Shaping a nanobody against Prevotella ClpS

We start with a nanobody of 120 residues that has no well-defined seat on its target, the ATP-dependent Clp protease adapter protein ClpS from Prevotella. Nobody has measured binding here; every structure and outcome is a computed prediction.

Here is the target: MPQQQSDIRQKTRYKKPRMYKVTMHNDNITTMEFVIKVLIEIFHRTPDDAEQLMLKIHHEGSAMIGVYTYDMARTKVRTVTLMAQEKGFPLKTTYEPE

And here is the starting binder: EVQLAESGGGLVEPGGSLRLSCAASGRISSISFMGWGRQAPGKQRELVATINSGGATYYVDSVKGRFTISRDNAKNTVYLQMNSLKPEDTAVYYCNAIIASGSFGASHSWGQGTQVTVSS

The predicted pose of the binder on its target:
């Protein structure tokens, strides 16, 4: 009998997946409330942590928001981009290999 | 609508102390955060410390335990007490006021900056 599932589980169990750094970038249009909302809802930051990250982006031009697998980083960045577009905000969120 | 005046910078030896002040005037009731950033030569500006309207404080790791932000509401003034100063703390320090109803990147009130130099 083939051991298809065990081979896949062994392969993925012992491989360290490539991780992606998600970065959020400052702009002069997107509101503070929207940024905090995104950090809480999409990136699961506590309200205090979201506030601190927002202030870091404001002061420094950008900040790393988190490190995720490829599929998670892509999904989170796409979701944020669509949410921002719906509100007319130019909020830029990017992901790249760590 | 908010004007900021920084003072207290100067030249100090490593291990010394300085106290920065930032007096706010104008439409100060709309301020959600006040704080300090700094910019060293050839480097990007970085956040140093913030205090919100409720008095909660936040510090970057590099200054925790050495720097203390505080406010005097009667004078509309925020202070940065800087102890155990290191050459790495050398920078122009900028006071900043942040209004929660605005855009997160739009120009807020930044002061003109005050130079802090820690030289051996």
């Amino acid at each position: 009998m083939p051991q298809q599932q065990s081979d896949i589980r062994q392969k993925t169990r012992y491989k360290k997946p490539r991780m992606y750094k998600v970065t959020m970038h400052n702009d002069n249009i997107t509101t503070m409330e929207f940024v905090i909302k995104v950090l809480i809802e999409i990136f699961h930051r506590t309200p205090d942590d979201a506030e601190q990250l927002m202030l870091k982006i404001h002061h420094e031009g950008s900040a790393m928001i988190g490190v995720y697998t490829y599929d998670m980083a892509r999904t989170k960045v796409r979701t944020v981009t669509l949410m921002a577009q719906e509100k007319g905000f130019p909020l830029k969120t990017t992901y790249e290999p760590e | 609508e908010v004007q900021l005046a920084e003072s207290g910078g100067g030249l100090v030896e490593p291990g010394g102390s300085l106290r920065l002040s930032c007096a706010a005037s104008g439409r100060i009731s709309s301020i959600s955060f006040m704080g300090w950033g700094r910019q060293a030569p050839g480097k990007q500006r970085e956040l140093v410390a913030t205090i919100n309207s409720g008095g909660a404080t936040y510090y970057v790791d590099s200054v925790k335990g050495r720097f203390t932000i505080s406010r005097d509401n009667a004078k509309n003034t925020v202070y940065l007490q800087m102890n155990s100063l290191k050459p790495e703390d050398t920078a122009v320090y900028y006071c900043n006021a942040i209004i929660a109803s605005g855009s997160f990147g739009a120009s807020h009130s930044w002061g003109q900056g005050t130079q802090v130099t820690v030289s051996s």

Residues are numbered sequentially along each chain, not by an antibody scheme. We compare each variant with the running best, initially the starting design, and carry its substitutions forward only if it improves on it.

G102Q, in the binder's CDR3, has a neutral predicted influence on binding. With either glycine or glutamine the binder cannot be placed reliably, so we have no contacts to interpret.

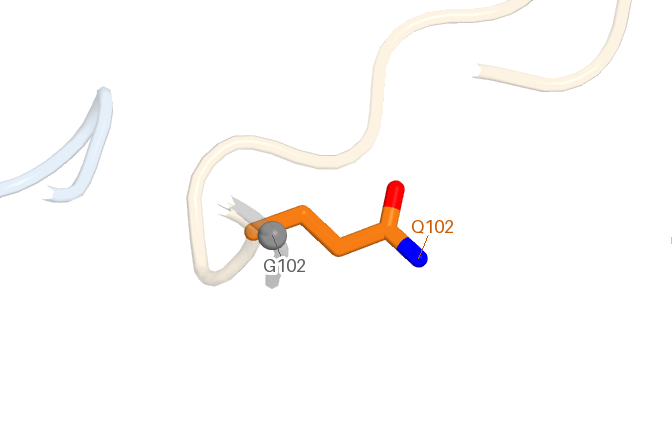
G102Q, with no target residue near enough to draw; close-ups show the old side chain in gray, the new one in orange and target residues in blue. Here and below, any dashes link polar atoms that lie close in one sampled model; the description keeps to bonds found in a majority of the models.

Were the binder to take on S101A, the expected result would be little change in binding. Removing this CDR3 hydroxyl leaves the docking just as uncertain.

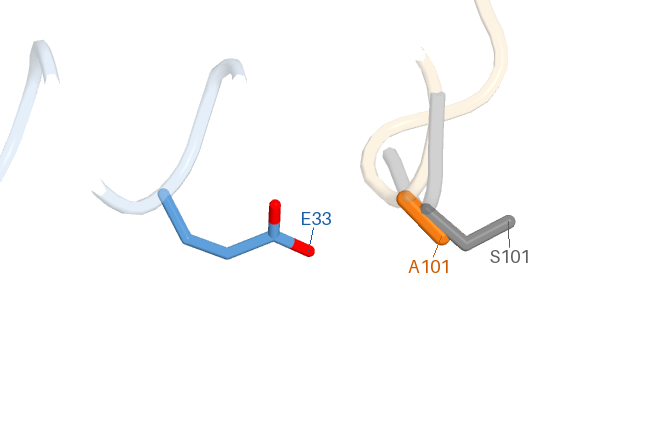
S101A beside target Glu33.

I98L, also in CDR3, is expected to raise affinity. The binder now settles into a definite position, with Leu98 against target Met32 and His58. The two side chains are the same size, so moving the branch away from the backbone probably gives a better fit. We keep Leu98.

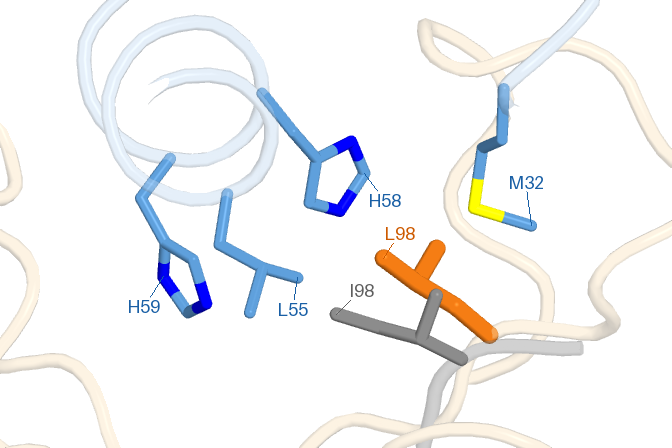
I98L among target Met32, Leu55, His58 and His59.

In the event of S101H, affinity will probably fall sharply. Binder Ser101 only grazes target Thr31, yet with histidine the defined docking disappears. The loop may lack room for a ring, though so slight a contact explains little.

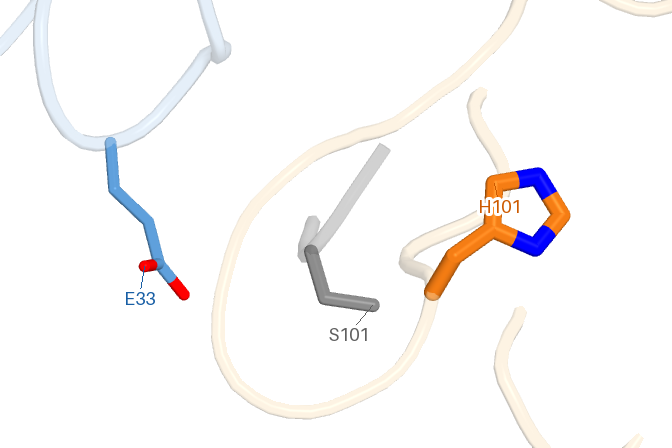
S101H laid onto the earlier design's pose, beside target Glu33.

Next come F33R, F104L and G105N together: predicted binding worsens greatly. In the running best, binder Phe33 in CDR1 lies against target Met32, Glu51, Met54 and Leu55. Binder Phe104 nestles among target residues including Met32, Val35, Met54 and Ile57, while the Gly105 backbone hydrogen-bonds to target Asn26 and Asp27. The variant has no reliable placement. A charge on a largely nonpolar patch could be responsible, as could losing glycine's flexibility, but we cannot separate the substitutions.

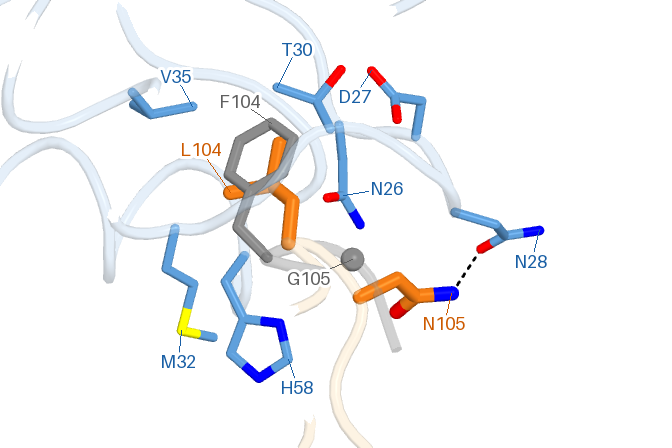
F104L and G105N with target Asn26, Asp27, Asn28, Thr30, Met32, Val35 and His58.

The T50R variant's affinity is estimated to be far lower than that of the running best. Thr50, in the binder's CDR2, rests on target Leu55. A long, charged arginine is presumably hard to accommodate against that leucine, and the docking becomes uncertain.

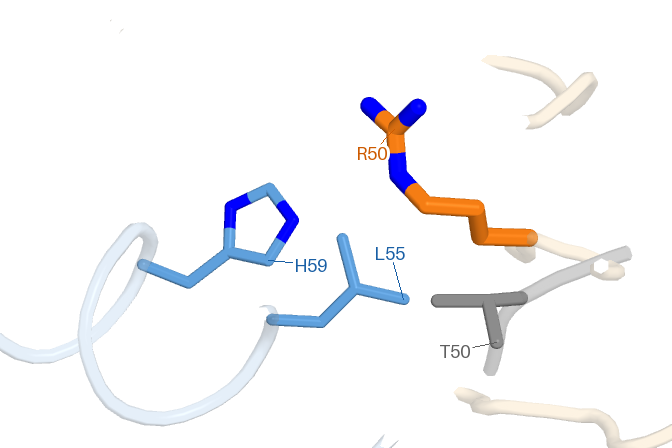
T50R beside target Leu55 and His59.

A100P, within CDR3, strongly disfavors modelled binding. Binder Ala100 brushes target Met32 and Glu33, whereas the proline variant finds no clear seat. Proline restricts the backbone and removes its amide hydrogen, and either might matter here.

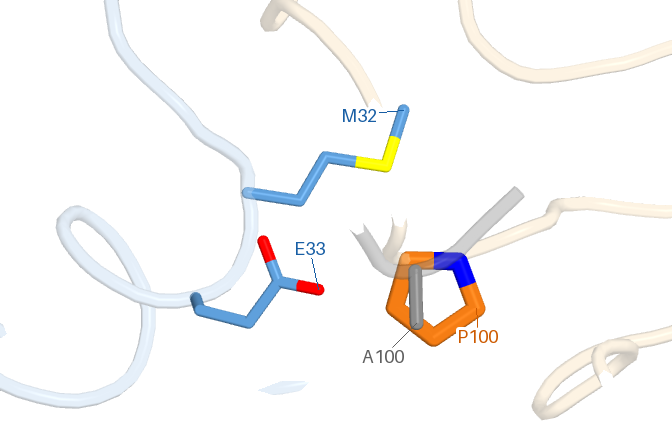
A100P beside target Met32 and Glu33.

Were the binder to take on Y58R, N96L and S101R, the predicted result would be a large loss of binding. Beforehand, binder Tyr58 leans on target Gln52, Asn96 hydrogen-bonds to target His58 and His59, and Ser101 skims target Thr31. Afterwards, no dependable arrangement remains. Leucine cannot make asparagine's side-chain hydrogen bonds, but either arginine could also be to blame.

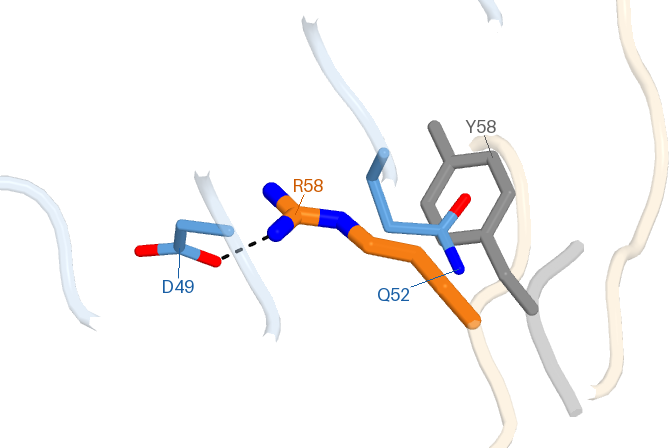
Y58R beside target Asp49 and Gln52.

F104I is expected to raise affinity. Binder Ile104 retains the phenylalanine's packing against target Asn26, Met32, Val35 and Met54, along with its backbone hydrogen bonds to target Thr30 and His58. It no longer reaches target Asp27, Ile57 or Leu91, and binder Leu47 leaves target Lys56. These losses do not explain a gain; perhaps the smaller hydrophobic side chain sits with less strain. We carry Ile104 forward.

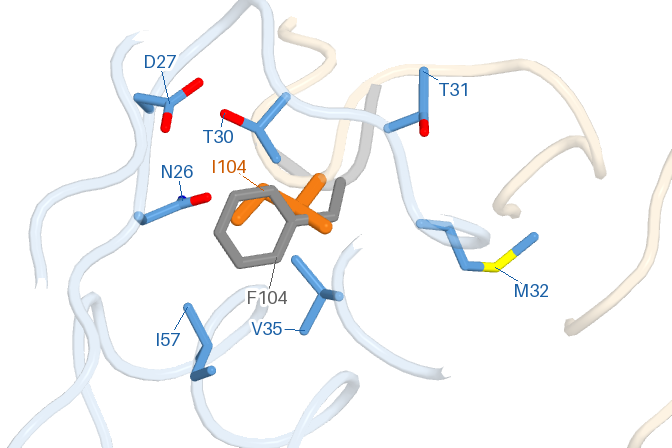
F104I among target Asn26, Asp27, Thr30, Thr31, Met32, Val35 and Ile57.

With S109P, predicted affinity stays about where it is. Binder Ser109 has only a glancing contact with target His58, and proline has no lasting one. Elsewhere, binder Asn52 gains a hydrogen bond to target Glu51 and Ile104 gains packing against target Ile57 and His58, while Phe33 loses target Met32. These shifts may cancel out, and we retain serine.

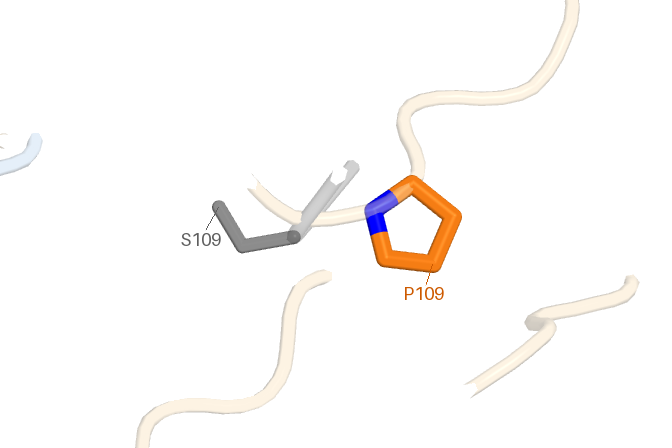
S109P, with the old binder laid onto the new pose and no target residue near enough to draw.

Now consider F33E: modelled binding worsens greatly. The binder gives up its aromatic ring against target Met32, Glu51, Met54 and Leu55, and no longer docks convincingly. A carboxylate likely suits neither the nonpolar side chains nor the negative charge of that target glutamate.

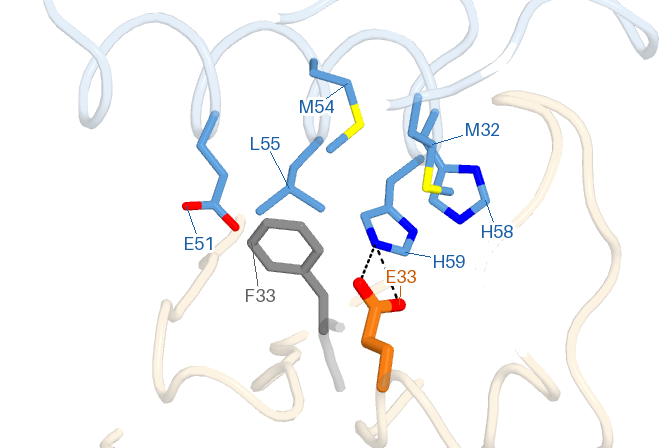
F33E among target Met32, Glu51, Met54, Leu55, His58 and His59.

The S101L variant's affinity is estimated to be far below that of the running best. Serine's light touch on target Thr31 again gives way to an unresolved complex. Since leucine and histidine both fare badly, size is a plausible cause, although alanine's neutral result comes from a binder with no settled position to lose.

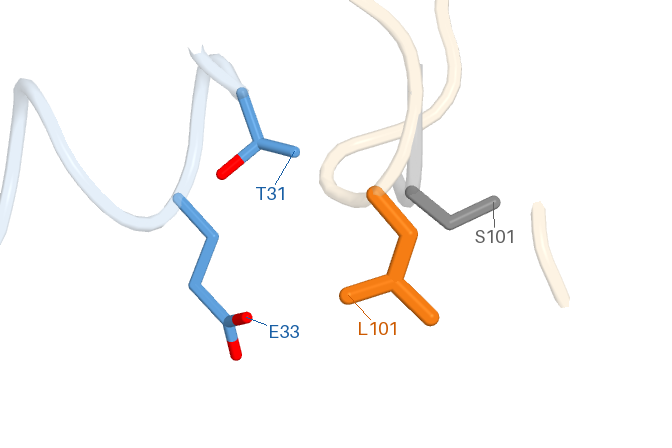
S101L beside target Thr31 and Glu33.

G54R, within CDR2, is predicted to favor binding. Binder Gly54 has no regular partner, but arginine forms a salt bridge with target Glu51, a likely source of the gain. Binder Asn52 also hydrogen-bonds to that glutamate, Ala100 pairs backbones with target Glu33, and Ile104 reaches target Ile57, although Phe33 and Leu98 each lose some packing. Arg54 joins the running best.

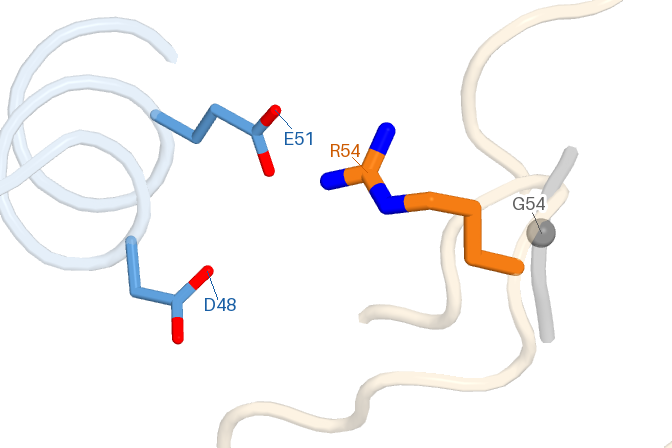
G54R beside target Asp48 and Glu51.

Were the binder to take on N52I, A100H and A106I, we would expect a large loss of binding. In the running best, Asn52 hydrogen-bonds to target Glu51, Ala100 bonds to the backbone of target Glu33, and Ala106 grazes target Asn28 and His58. The variant cannot be placed with confidence. Losing a polar partner for the glutamate may hurt, and so may crowding in CDR3.

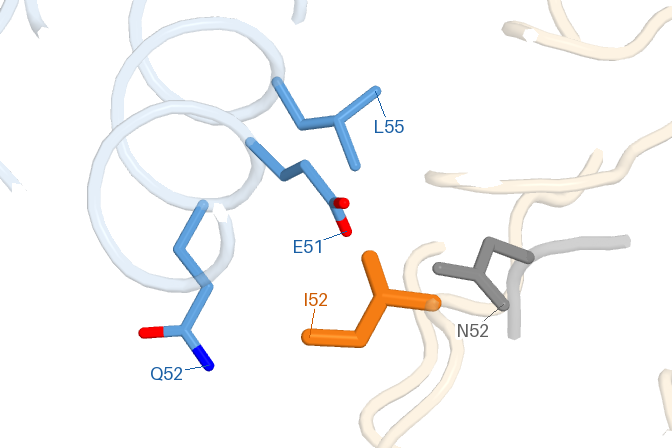
N52I beside target Glu51, Gln52 and Leu55.

N52S, A56V and G102Q together are expected to raise affinity. Binder Ser52 preserves the hydrogen bond to target Glu51, and Gln102 preserves glycine's backbone bond to target Met32. Binder Val56 lies against target Asp48, Glu51 and Gln52, where alanine has no steady contact. Nearby, binder Thr50 and Thr57 gain hydrogen bonds to target His59 and Gln52, respectively, and some packing rearranges. Valine may be filling a gap, but no single substitution earns the credit. We keep all three.

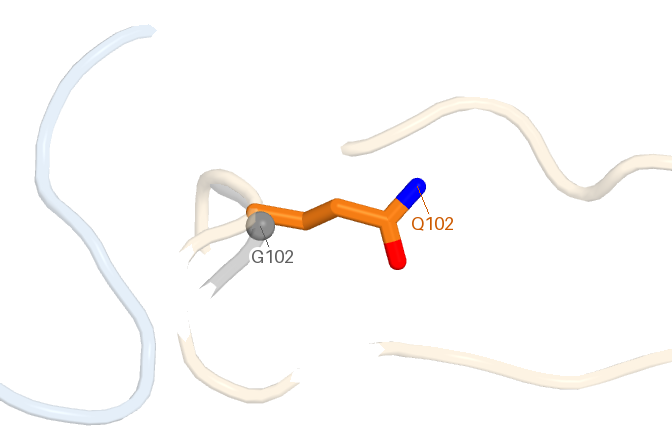
G102Q, with no target residue close enough to draw.

In the event of S103P, affinity is predicted to increase. Binder Pro103 gives up serine's hydrogen bond to the backbone of target Asn28 but stays against Asn28 and Ile29, while binder Ile104 picks up packing with target Ile57 and His58. Proline may hold the loop in a shape that suits this surface, and we carry it forward.

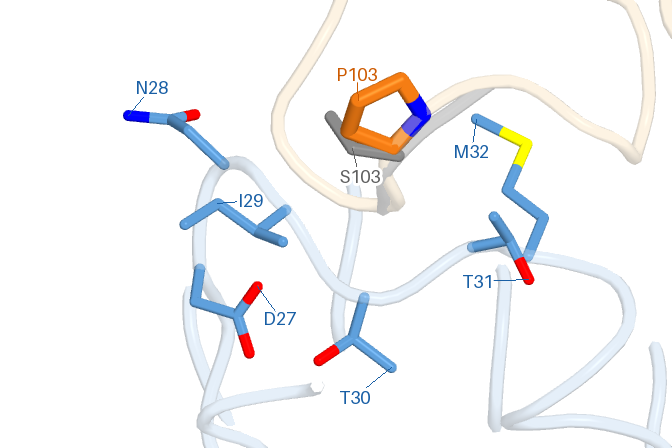
S103P beside the target stretch from Asp27 to Met32.

We turn to S52I: computed binding worsens greatly. Binder Ile52 touches target Glu51 and Leu55, but serine's hydrogen bond to the glutamate is gone, and binder Phe33 loses its contact with that leucine. Asparagine and serine both supply the bond, so this position seems to need a compact polar group. That may also bear on the earlier variant containing N52I.

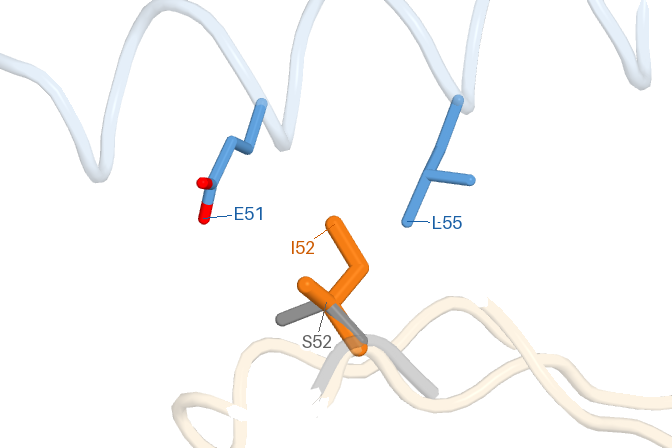
S52I beside target Glu51 and Leu55.

The affinity of the variant with I99S, A100I and A106S is estimated to be higher than that of the running best. Binder Ile100 keeps alanine's backbone bonds to target Met32 and Glu33, and adds packing against both and against target Ile36. Binder Gln102 now packs against target Met32 too, while binder positions 99 and 106 remain marginal contacts. The added nonpolar surface is a plausible explanation, though A100I is not tested alone. All three are retained.

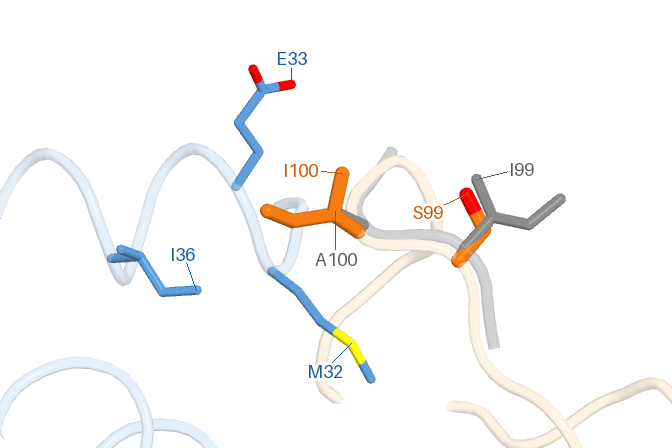
A100I and I99S beside target Met32, Glu33 and Ile36.

Y58S, L98R and S106A together strongly disfavor predicted binding. Binder Tyr58 by now spans target Leu55, Lys56, His59 and Glu60, hydrogen-bonding to the glutamate, and serine holds none of these. Binder Arg98 only skims target Met32 and His58, where leucine packs against them, and position 106 stays peripheral. Binder Ile100 and Gln102 lose packing too. Losing either the tyrosine or the leucine could account for the drop.

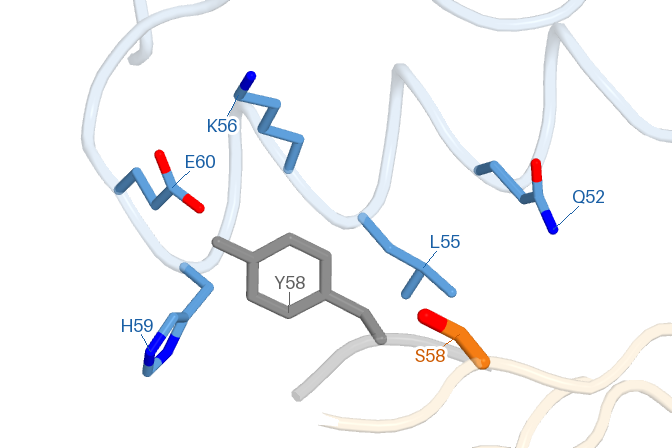
Y58S beside target Gln52, Leu55, Lys56, His59 and Glu60.

The best design overall therefore carries N52S, G54R, A56V, I98L, I99S, A100I, G102Q, S103P, F104I and A106S. It is predicted to bind far better than the starting design, with a confidently modelled interface.

Here is its sequence: EVQLAESGGGLVEPGGSLRLSCAASGRISSISFMGWGRQAPGKQRELVATISSRGVTYYVDSVKGRFTISRDNAKNTVYLQMNSLKPEDTAVYYCNALSISQPIGSSHSWGQGTQVTVSS

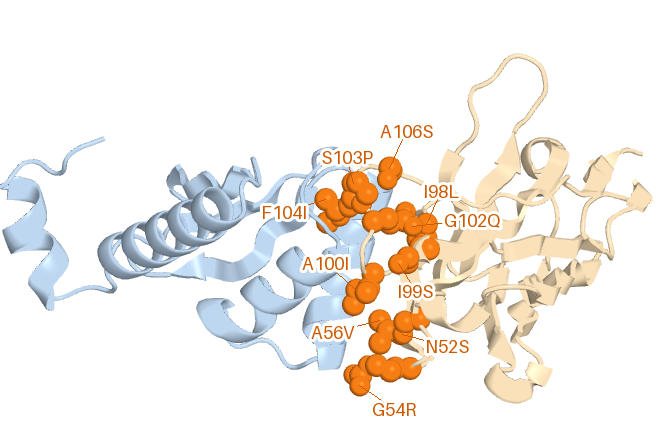
The whole final complex, with the target in pale blue, the binder in pale orange and side chains that differ from the start as orange spheres.

So what does this target want? The predictions favor hydrophobic side chains around target Met32 and the helix face bearing Met54, Leu55 and His58. The binder supplies phenylalanine at 33, leucine at 98, and isoleucine at 100 and 104. Its CDR3 also pairs backbones with the target through residues 100, 102, 104 and Gly105, with proline favored at 103.

In CDR2, they favor arginine at 54, which forms salt bridges with target Asp48 and Glu51, and a compact hydrogen-bond donor at 52. Binder Thr50, Val56, Thr57 and Tyr58, with framework Leu47, extend the interface along the same helix.

They argue against glutamate at binder position 33, arginine at 50, isoleucine at 52, proline at 100 and bulky residues at 101. Replacing binder Tyr58, Asn96, Leu98 or Gly105 also looks risky, though that evidence comes only from combined substitutions.